The target is a DUF1488 family protein from Burkholderiaceae. Its binding site spans several strands and the neighboring helices and loops, and mixes hydrophobic side chains with acidic ones.

Target sequence: MIMFDGVIVAAEWFDEKRYGEYRGNGMTPQQAQAWVNAVELTEIFQGISLEKAKEFAYFIARLWDEAIKQNFPDEVTRASVVLEADLGEVFVTIGEFSD

Starting nanobody sequence: EVQLVESGGGLVQPGGSLRLSCAASGRTFEIFSMAWYRQAPGKGRELVAGINFLGRTKYADSVKGRFTISRDNAKNTLYLQMNSLRPEDTAVYYCAAKTVVESPGEPRVLVMKAYWGQGTLVTVSS

This is the structural model for those sequences.
Amino acid sequence: MIMFDGVIVAAEWFDEKRYGEYRGNGMTPQQAQAWVNAVELTEIFQGISLEKAKEFAYFIARLWDEAIKQNFPDEVTRASVVLEADLGEVFVTIGEFSD
Amino acid sequence: EVQLVESGGGLVQPGGSLRLSCAASGRTFEIFSMAWYRQAPGKGRELVAGINFLGRTKYADSVKGRFTISRDNAKNTLYLQMNSLRPEDTAVYYCAAKTVVESPGEPRVLVMKAYWGQGTLVTVSS
Repeated sequence: MIMFDGVIVAAEWFDEKRYGEYRGNGMTPQQAQAWVNAVELTEIFQGISLEKAKEFAYFIARLWDEAIKQNFPDEVTRASVVLEADLGEVFVTIGEFSD
Repeated sequence: EVQLVESGGGLVQPGGSLRLSCAASGRTFEIFSMAWYRQAPGKGRELVAGINFLGRTKYADSVKGRFTISRDNAKNTLYLQMNSLRPEDTAVYYCAAKTVVESPGEPRVLVMKAYWGQGTLVTVSS
């Protein structure tokens, strides 16, 4: 995790091109943060049940909350879990999907 | 808010092709997960194909290899290329755009909420 453009981003898979597209369309760094940090667990672990993917997403979100608190103690940013049940998709990210 | 307008439906013979389009108006098209659903008479609405905000696609088993979902973010348009059409593909096809909302009673969990188009009729018949 690193600070980039005033927000926490996942340095290991940070897609700066996609982030740039969000910013070019008028999104603030806070609005773009959760979208650019999202990881689809159901794609990484093909064949995982939606229920197990949700459990794993909660576990990762807790670990990321602890890492954020340890590495960025002045930040209020939290990890989030996103569920798309119809497509059978589970995501975990850093950020709260700002308006 | 997003407004969705489908087009490209019509009457086609079995084995034929159609290309459906869904024009989206509004900002932030790139963050929507988009999907095509269909509803045949007397049946529930079913997922046909989806493309999420990360660009990953999924297809119903009944259409794999025949249908292709794609999106053009520059034109704010979702497409469904339908090849080798069969009579059982006859349905009203709906475009959906999905965004995140908070899940009631589960802090820090978001779910997807769909905005729907009006639908376009596809009829596959001799």

All structures and binding outcomes here are computed rather than measured. Numbering runs sequentially along each chain, not by an antibody scheme. Mutations are always in the binder, and each mutant is compared with the parent sequence, the best design up to that point.

Binder L110, in CDR3, forms backbone hydrogen bonds with target V81 and L83 and rests its side chain on target V82 and F97. Before we commit to L110Y, does it hurt binding? No, it is predicted to help, and this mutant becomes the parent sequence. Tyrosine keeps those contacts, reaches target S80 and hydrogen-bonds to the backbone of target F97. A broad ring with a polar tip probably suits this surface.

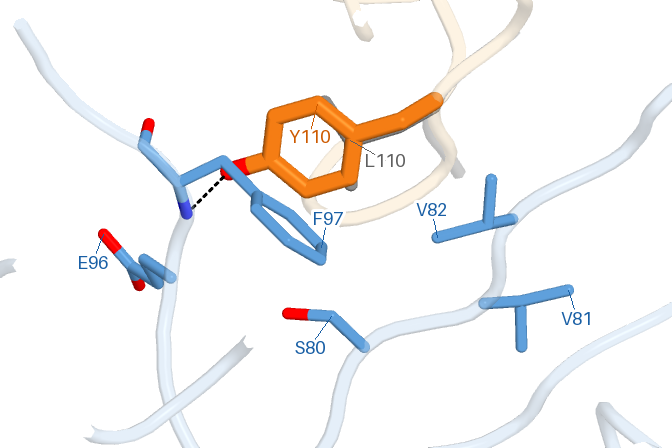
L110Y beside target S80, V82 and F97, with the old side chain gray, the new one orange and target residues blue. In every panel, a dashed line is a polar contact in that particular model; the text goes by what most predictions agree on, which may be fewer bonds.

In CDR1, binder I31 lies against target Y22, M27 and W35. With I31V, does the binder become less sticky? No, it is predicted to be about equally sticky, and the parent sequence stays. Valine touches the same residues, so isoleucine's extra carbon seems dispensable.

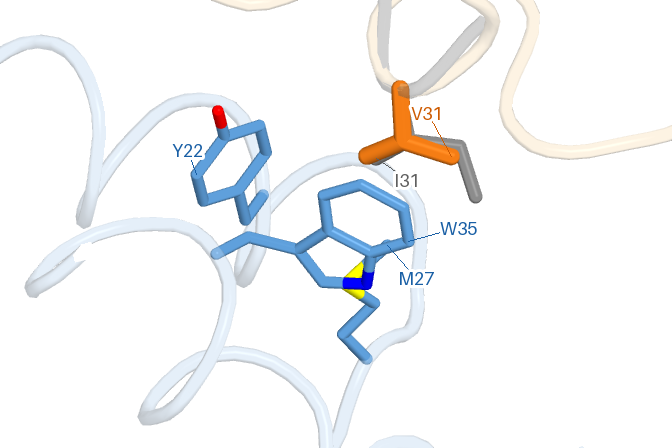
I31V with target Y22, M27 and W35.

Binder Y110 covers target S80, V82 and F97. Does Y110T weaken binding? Yes, predicted binding falls sharply, so tyrosine stays. Threonine preserves the backbone pairing and still touches target F97, but loses the hydrogen bond to it and the packing on target S80 and V82. Nearby binder R108 also loses contacts. Backbone pairing apparently needs the support of a large side chain here.

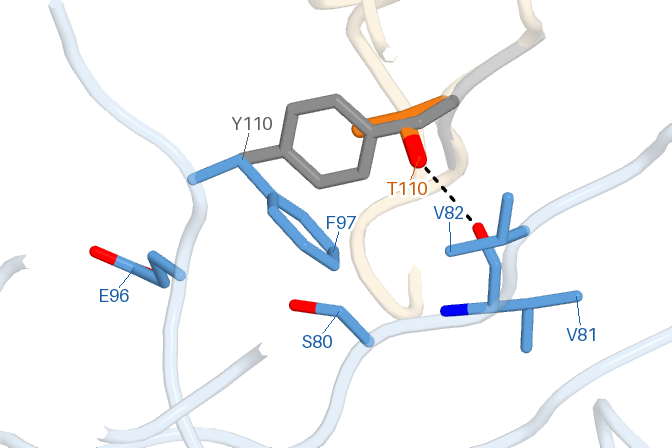
Y110T with target S80, V82 and F97.

Binder V100, also in CDR3, sits among target W35, V82 and F97. Would V100W hurt the binder's grip? Yes, it is expected to weaken binding and is not kept. Tryptophan retains these neighbors and adds target F91, while binder K58 loses its salt bridge to target E40. The ring may be too bulky, though the contacts alone do not explain the decline.

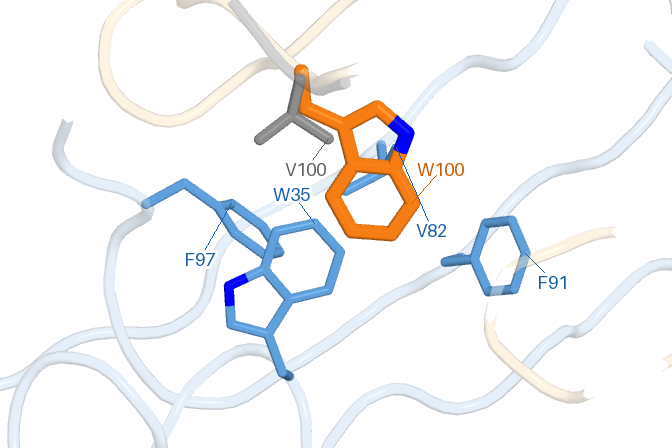
V100W among target W35, V82, F91 and F97.

Along CDR3, binder K98 forms salt bridges with target E84 and D86, binder V109 touches target Y58 and L83, and binder M112 leans on target E84. Before we adopt K98T, V109L and M112D together, do they hurt binding? No, the prediction is essentially neutral, and the parent sequence stays. Threonine hydrogen-bonds to target E84, and leucine shifts to target V81. Aspartate pairs its backbone with target L83 but brings negative charge near target E84 and D86. Binder F32 also settles onto target W35, V82 and F91, so gains may offset the poorer charge match.

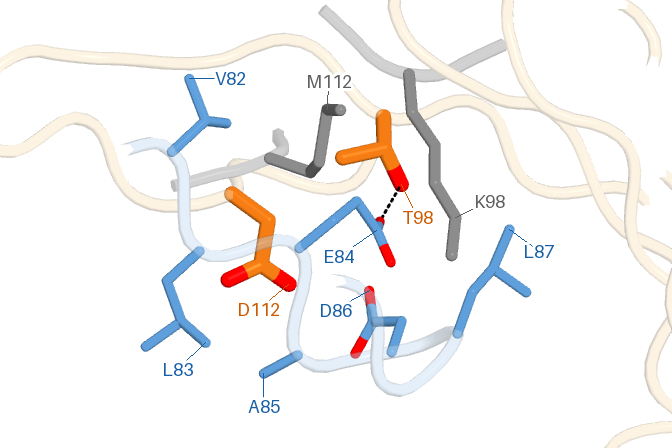
M112D and K98T near target L83, E84 and D86.

In CDR2, binder N52 hydrogen-bonds to target E40 and E89, and binder L54 touches target F91. Over in CDR3, binder Y110 covers target S80, V82 and F97. With N52I, L54Y and Y110T, does the binder become less sticky? Yes, it is predicted to be less sticky, and the set is dropped. Isoleucine cannot make asparagine's hydrogen bonds, although the new tyrosine makes one to target E40. Threonine again gives up packing. Its effect alone makes it a plausible cause, but the decline is smaller in this combination.

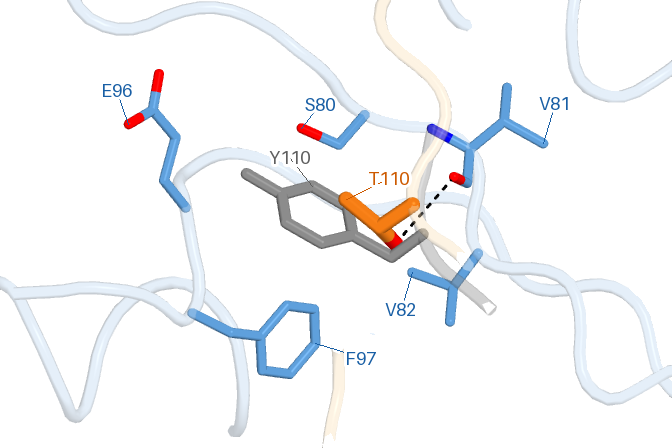
Y110T with target S80, V81, V82 and F97.

Binder I31 contacts target Y22, M27 and W35, binder F53 lies on target W35, A38 and F91, and binder L54 also meets target F91. Do I31L, F53R and L54M weaken binding? Yes, in the model they do, and none is kept. Leucine preserves the contacts at position 31, but arginine holds only target W35, and methionine finds no lasting partner. Lost hydrophobic cover over target F91 is a likely cost, though no mutation is tested separately.

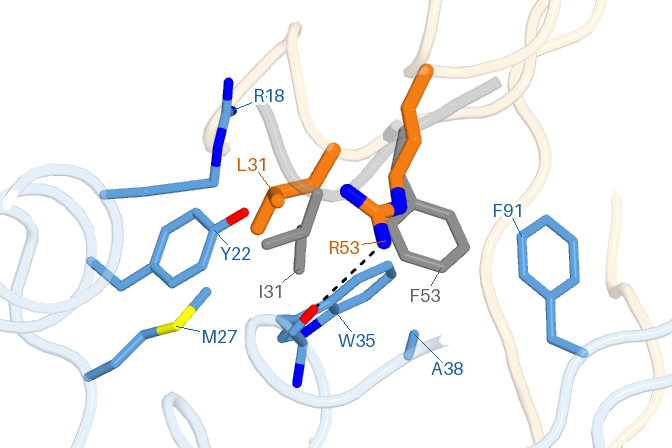
F53R and I31L with target Y22, M27, W35, A38 and F91.

Binder E30, in CDR1, rests on target Y22 and hydrogen-bonds to target N25. Would E30Q hurt the binder's grip? No, predicted binding holds steady, and the parent sequence is unchanged. Glutamine keeps both contacts and adds a hydrogen bond to the backbone of target E21, suggesting that the negative charge is unnecessary.

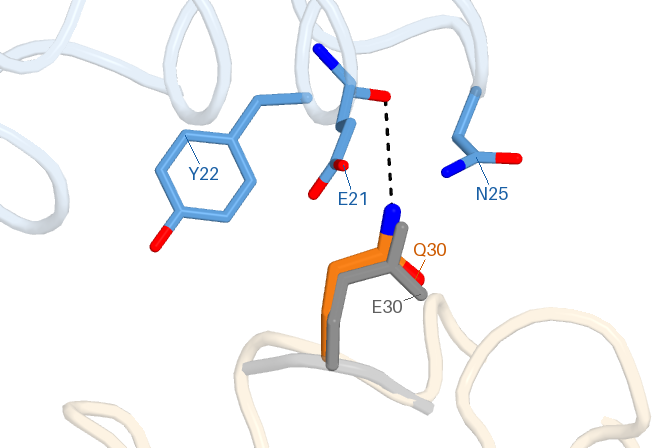
E30Q with target E21, Y22 and N25.

Binder N52 hydrogen-bonds to target E40 and E89, while binder R56, also in CDR2, forms a salt bridge with target E40 and touches target E43. Before we order N52D with R56F, does the pair hurt binding? No, it is predicted to help, and both enter the parent sequence. Aspartate packs against target E89 and F91 but sits close to like charges, and phenylalanine keeps only the contact with target E43. These local changes do not explain the gain. CDR1 also shifts, with binder F29 meeting target M27 and binder F32 meeting target W35 and V82. That may contribute, although similar shifts appear in mutants that do not improve.

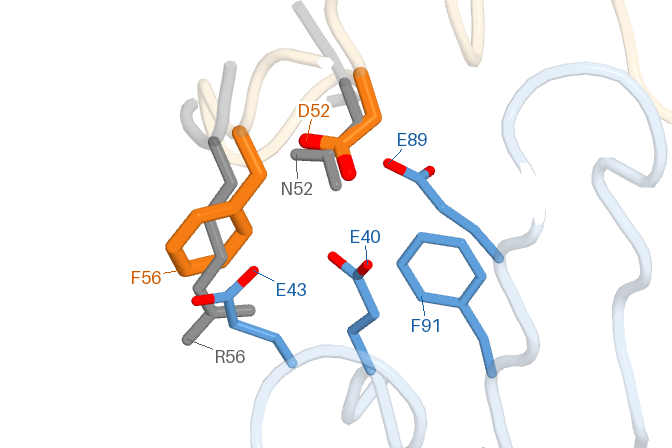
N52D and R56F with target E40, E43, E89 and F91.

Binder S33, in CDR1, hydrogen-bonds to target E84. With S33R, does the binder become less sticky? Yes, the prediction is a less sticky binder, so serine stays. Arginine reaches target L87 and forms a salt bridge with target E89, but the original hydrogen bond disappears and binder D52 loses its packing on target E89 and F91. The long side chain may crowd its neighbors despite its favorable charge.

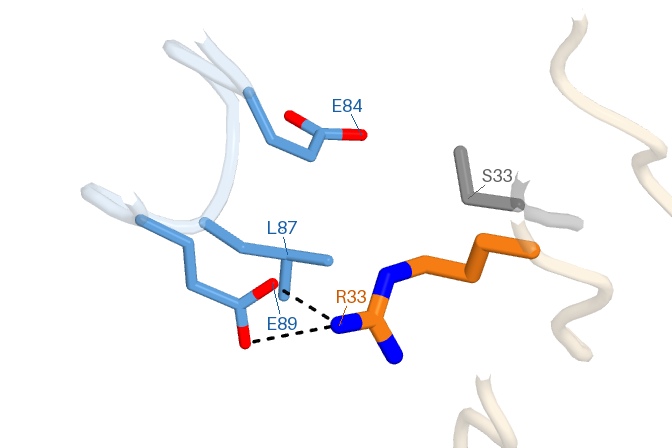
S33R with target E84, L87 and E89.

Binder F56 lies against target E43. Does the reversal F56R weaken binding? No, computed binding looks unaffected, and the parent sequence keeps phenylalanine. Arginine retains that contact and restores the salt bridge to target E40. Either residue seems to serve, so the earlier gain cannot simply be credited to phenylalanine.

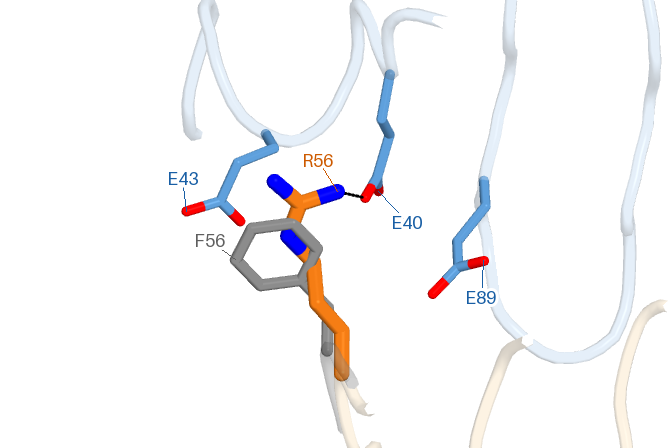
F56R with target E40, E43 and E89.

Binder F32 nestles against target W35, V82 and F91, binder K98 pairs with the charges of target E84 and D86, and binder V109 touches target L83. Would F32L, K98N and V109Y hurt the binder's grip? Yes, they are predicted to weaken it greatly and are discarded. Leucine keeps phenylalanine's partners, and tyrosine adds target Y58 and V81. Asparagine replaces the salt bridges with hydrogen bonds, while binder K58 loses its bridge to target E89. Weaker charge pairing may matter, but an earlier combination gives up binder K98 without a net penalty, so the cause remains uncertain.

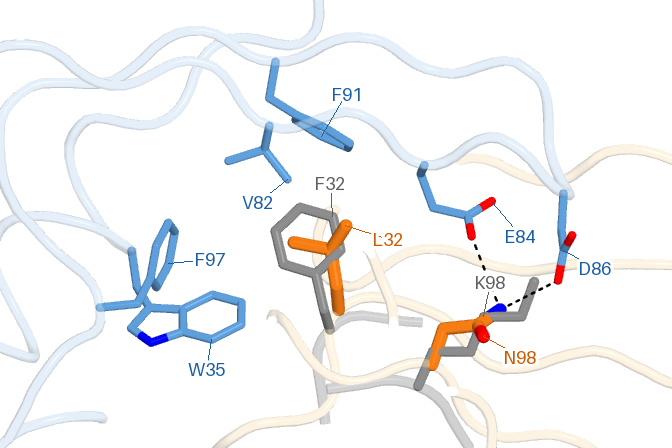
F32L and K98N with target W35, V82, E84, D86 and F91.

Binder F29, in CDR1, touches target M27. Before we settle on F29N, does it hurt binding? No, its predicted effect is essentially neutral, and the parent sequence stays. Asparagine trades that contact for a hydrogen bond to the backbone of target N25, apparently an even exchange.

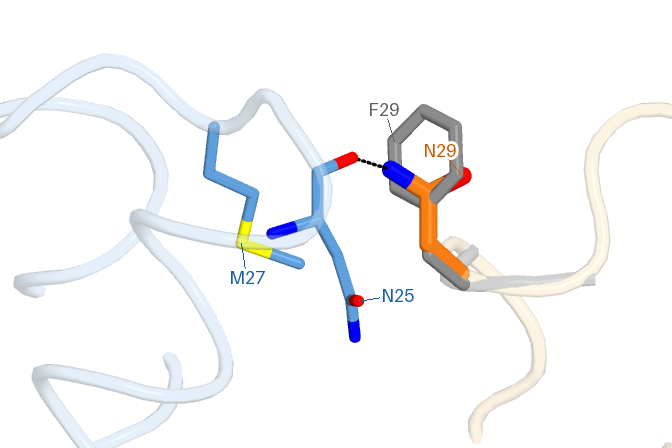
F29N with target N25 and M27.

Binder E30 now only grazes target W35, binder D52 sits near the acidic target E40 and E89, and binder V100 touches target F97. With E30R, D52N and V100L, does the binder become less sticky? No, it is predicted to become stickier, and all three join the parent sequence. Arginine forms a salt bridge with target D99, asparagine regains its hydrogen bonds to target E40 and E89, and leucine reaches target V82 as well as F97. Better charge matching and fuller packing are both plausible reasons, but their shares cannot be separated.

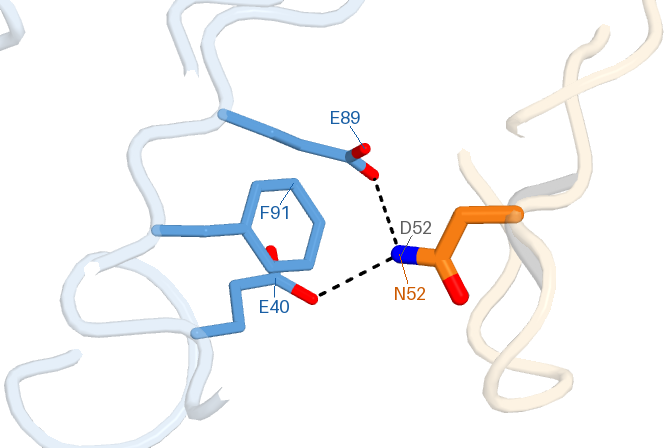
D52N with target E40, E89 and F91.

Binder R30 pairs with target D99, binder F56 touches target E43, and binder L100 rests on target V82 and F97. Do R30S, F56R and L100P weaken binding? Yes, modelled binding is weaker, and the parent sequence stays. Serine loses the salt bridge, arginine gains one to target E40, and proline touches target W35, V82 and F97. Binder F32 also leaves target W35, V82 and F91. Since F56R alone is about neutral in an earlier parent sequence, the lost charge at position 30 or proline's backbone constraint seems more likely responsible.

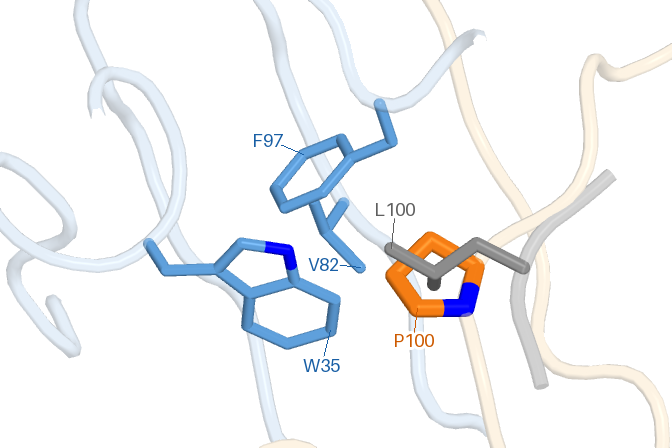
L100P with target W35, V82 and F97.

Binder F32 contacts target W35, V82, F91 and F97, binder L100 shares target V82 and F97, and binder V109 touches target Y58 and L83. Would F32M, L100F and V109L hurt the binder's grip? Yes, they are expected to weaken it and are not kept. Methionine misses target F91, phenylalanine trades target V82 for W35 and S98, and leucine moves to target V81. Binder K58 also loses its salt bridges. Together with V100W, this suggests that position 100 is poorly suited to aromatic bulk, though the other mutations may contribute.

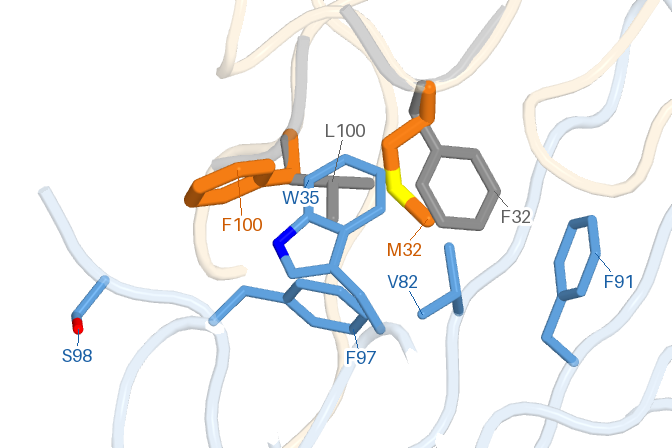
F32M and L100F with target W35, V82, F91, F97 and S98.

The best design in the series carries E30R, R56F, V100L and L110Y, with position 52 back at its starting asparagine. It is predicted to bind far better than the starting nanobody, and its interface is modelled with confidence.

Final sequence: EVQLVESGGGLVQPGGSLRLSCAASGRTFRIFSMAWYRQAPGKGRELVAGINFLGFTKYADSVKGRFTISRDNAKNTLYLQMNSLRPEDTAVYYCAAKTLVESPGEPRVYVMKAYWGQGTLVTVSS

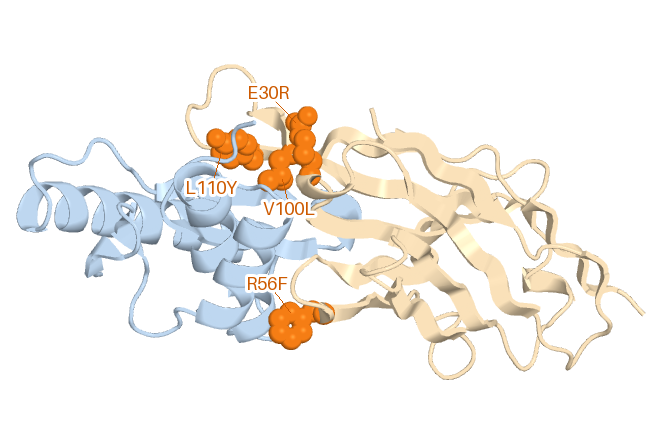
The final complex, with the target pale blue, the binder pale orange and side chains that differ from the start as orange spheres.

So what does this target want from a binder? The predictions favor a CDR3 that pairs its backbone with target V81 and L83, through binder R108 and Y110, and covers the adjoining surface with a large side chain. Position 110 gives the clearest evidence, with tyrosine ahead of leucine and far ahead of threonine. They also favor hydrophobic cover over target W35, V82, F91 and F97, supplied by phenylalanines at binder positions 32 and 53 and a medium aliphatic residue at 100, although much of that evidence comes from combined mutations.

Around this patch, the favored design meets acidic residues with positive charges or hydrogen-bond donors. Binder R27 and R30 face target D99, binder N52 and K58 face target E40 and E89, and binder K98 faces target E84 and D86. Binder positions 29, 31 and 56 tolerate the single substitutions tried. The predictions argue against a small residue at 110, a bulky aromatic at 100, arginine at 33, and combinations that pull hydrophobic side chains away from target F91.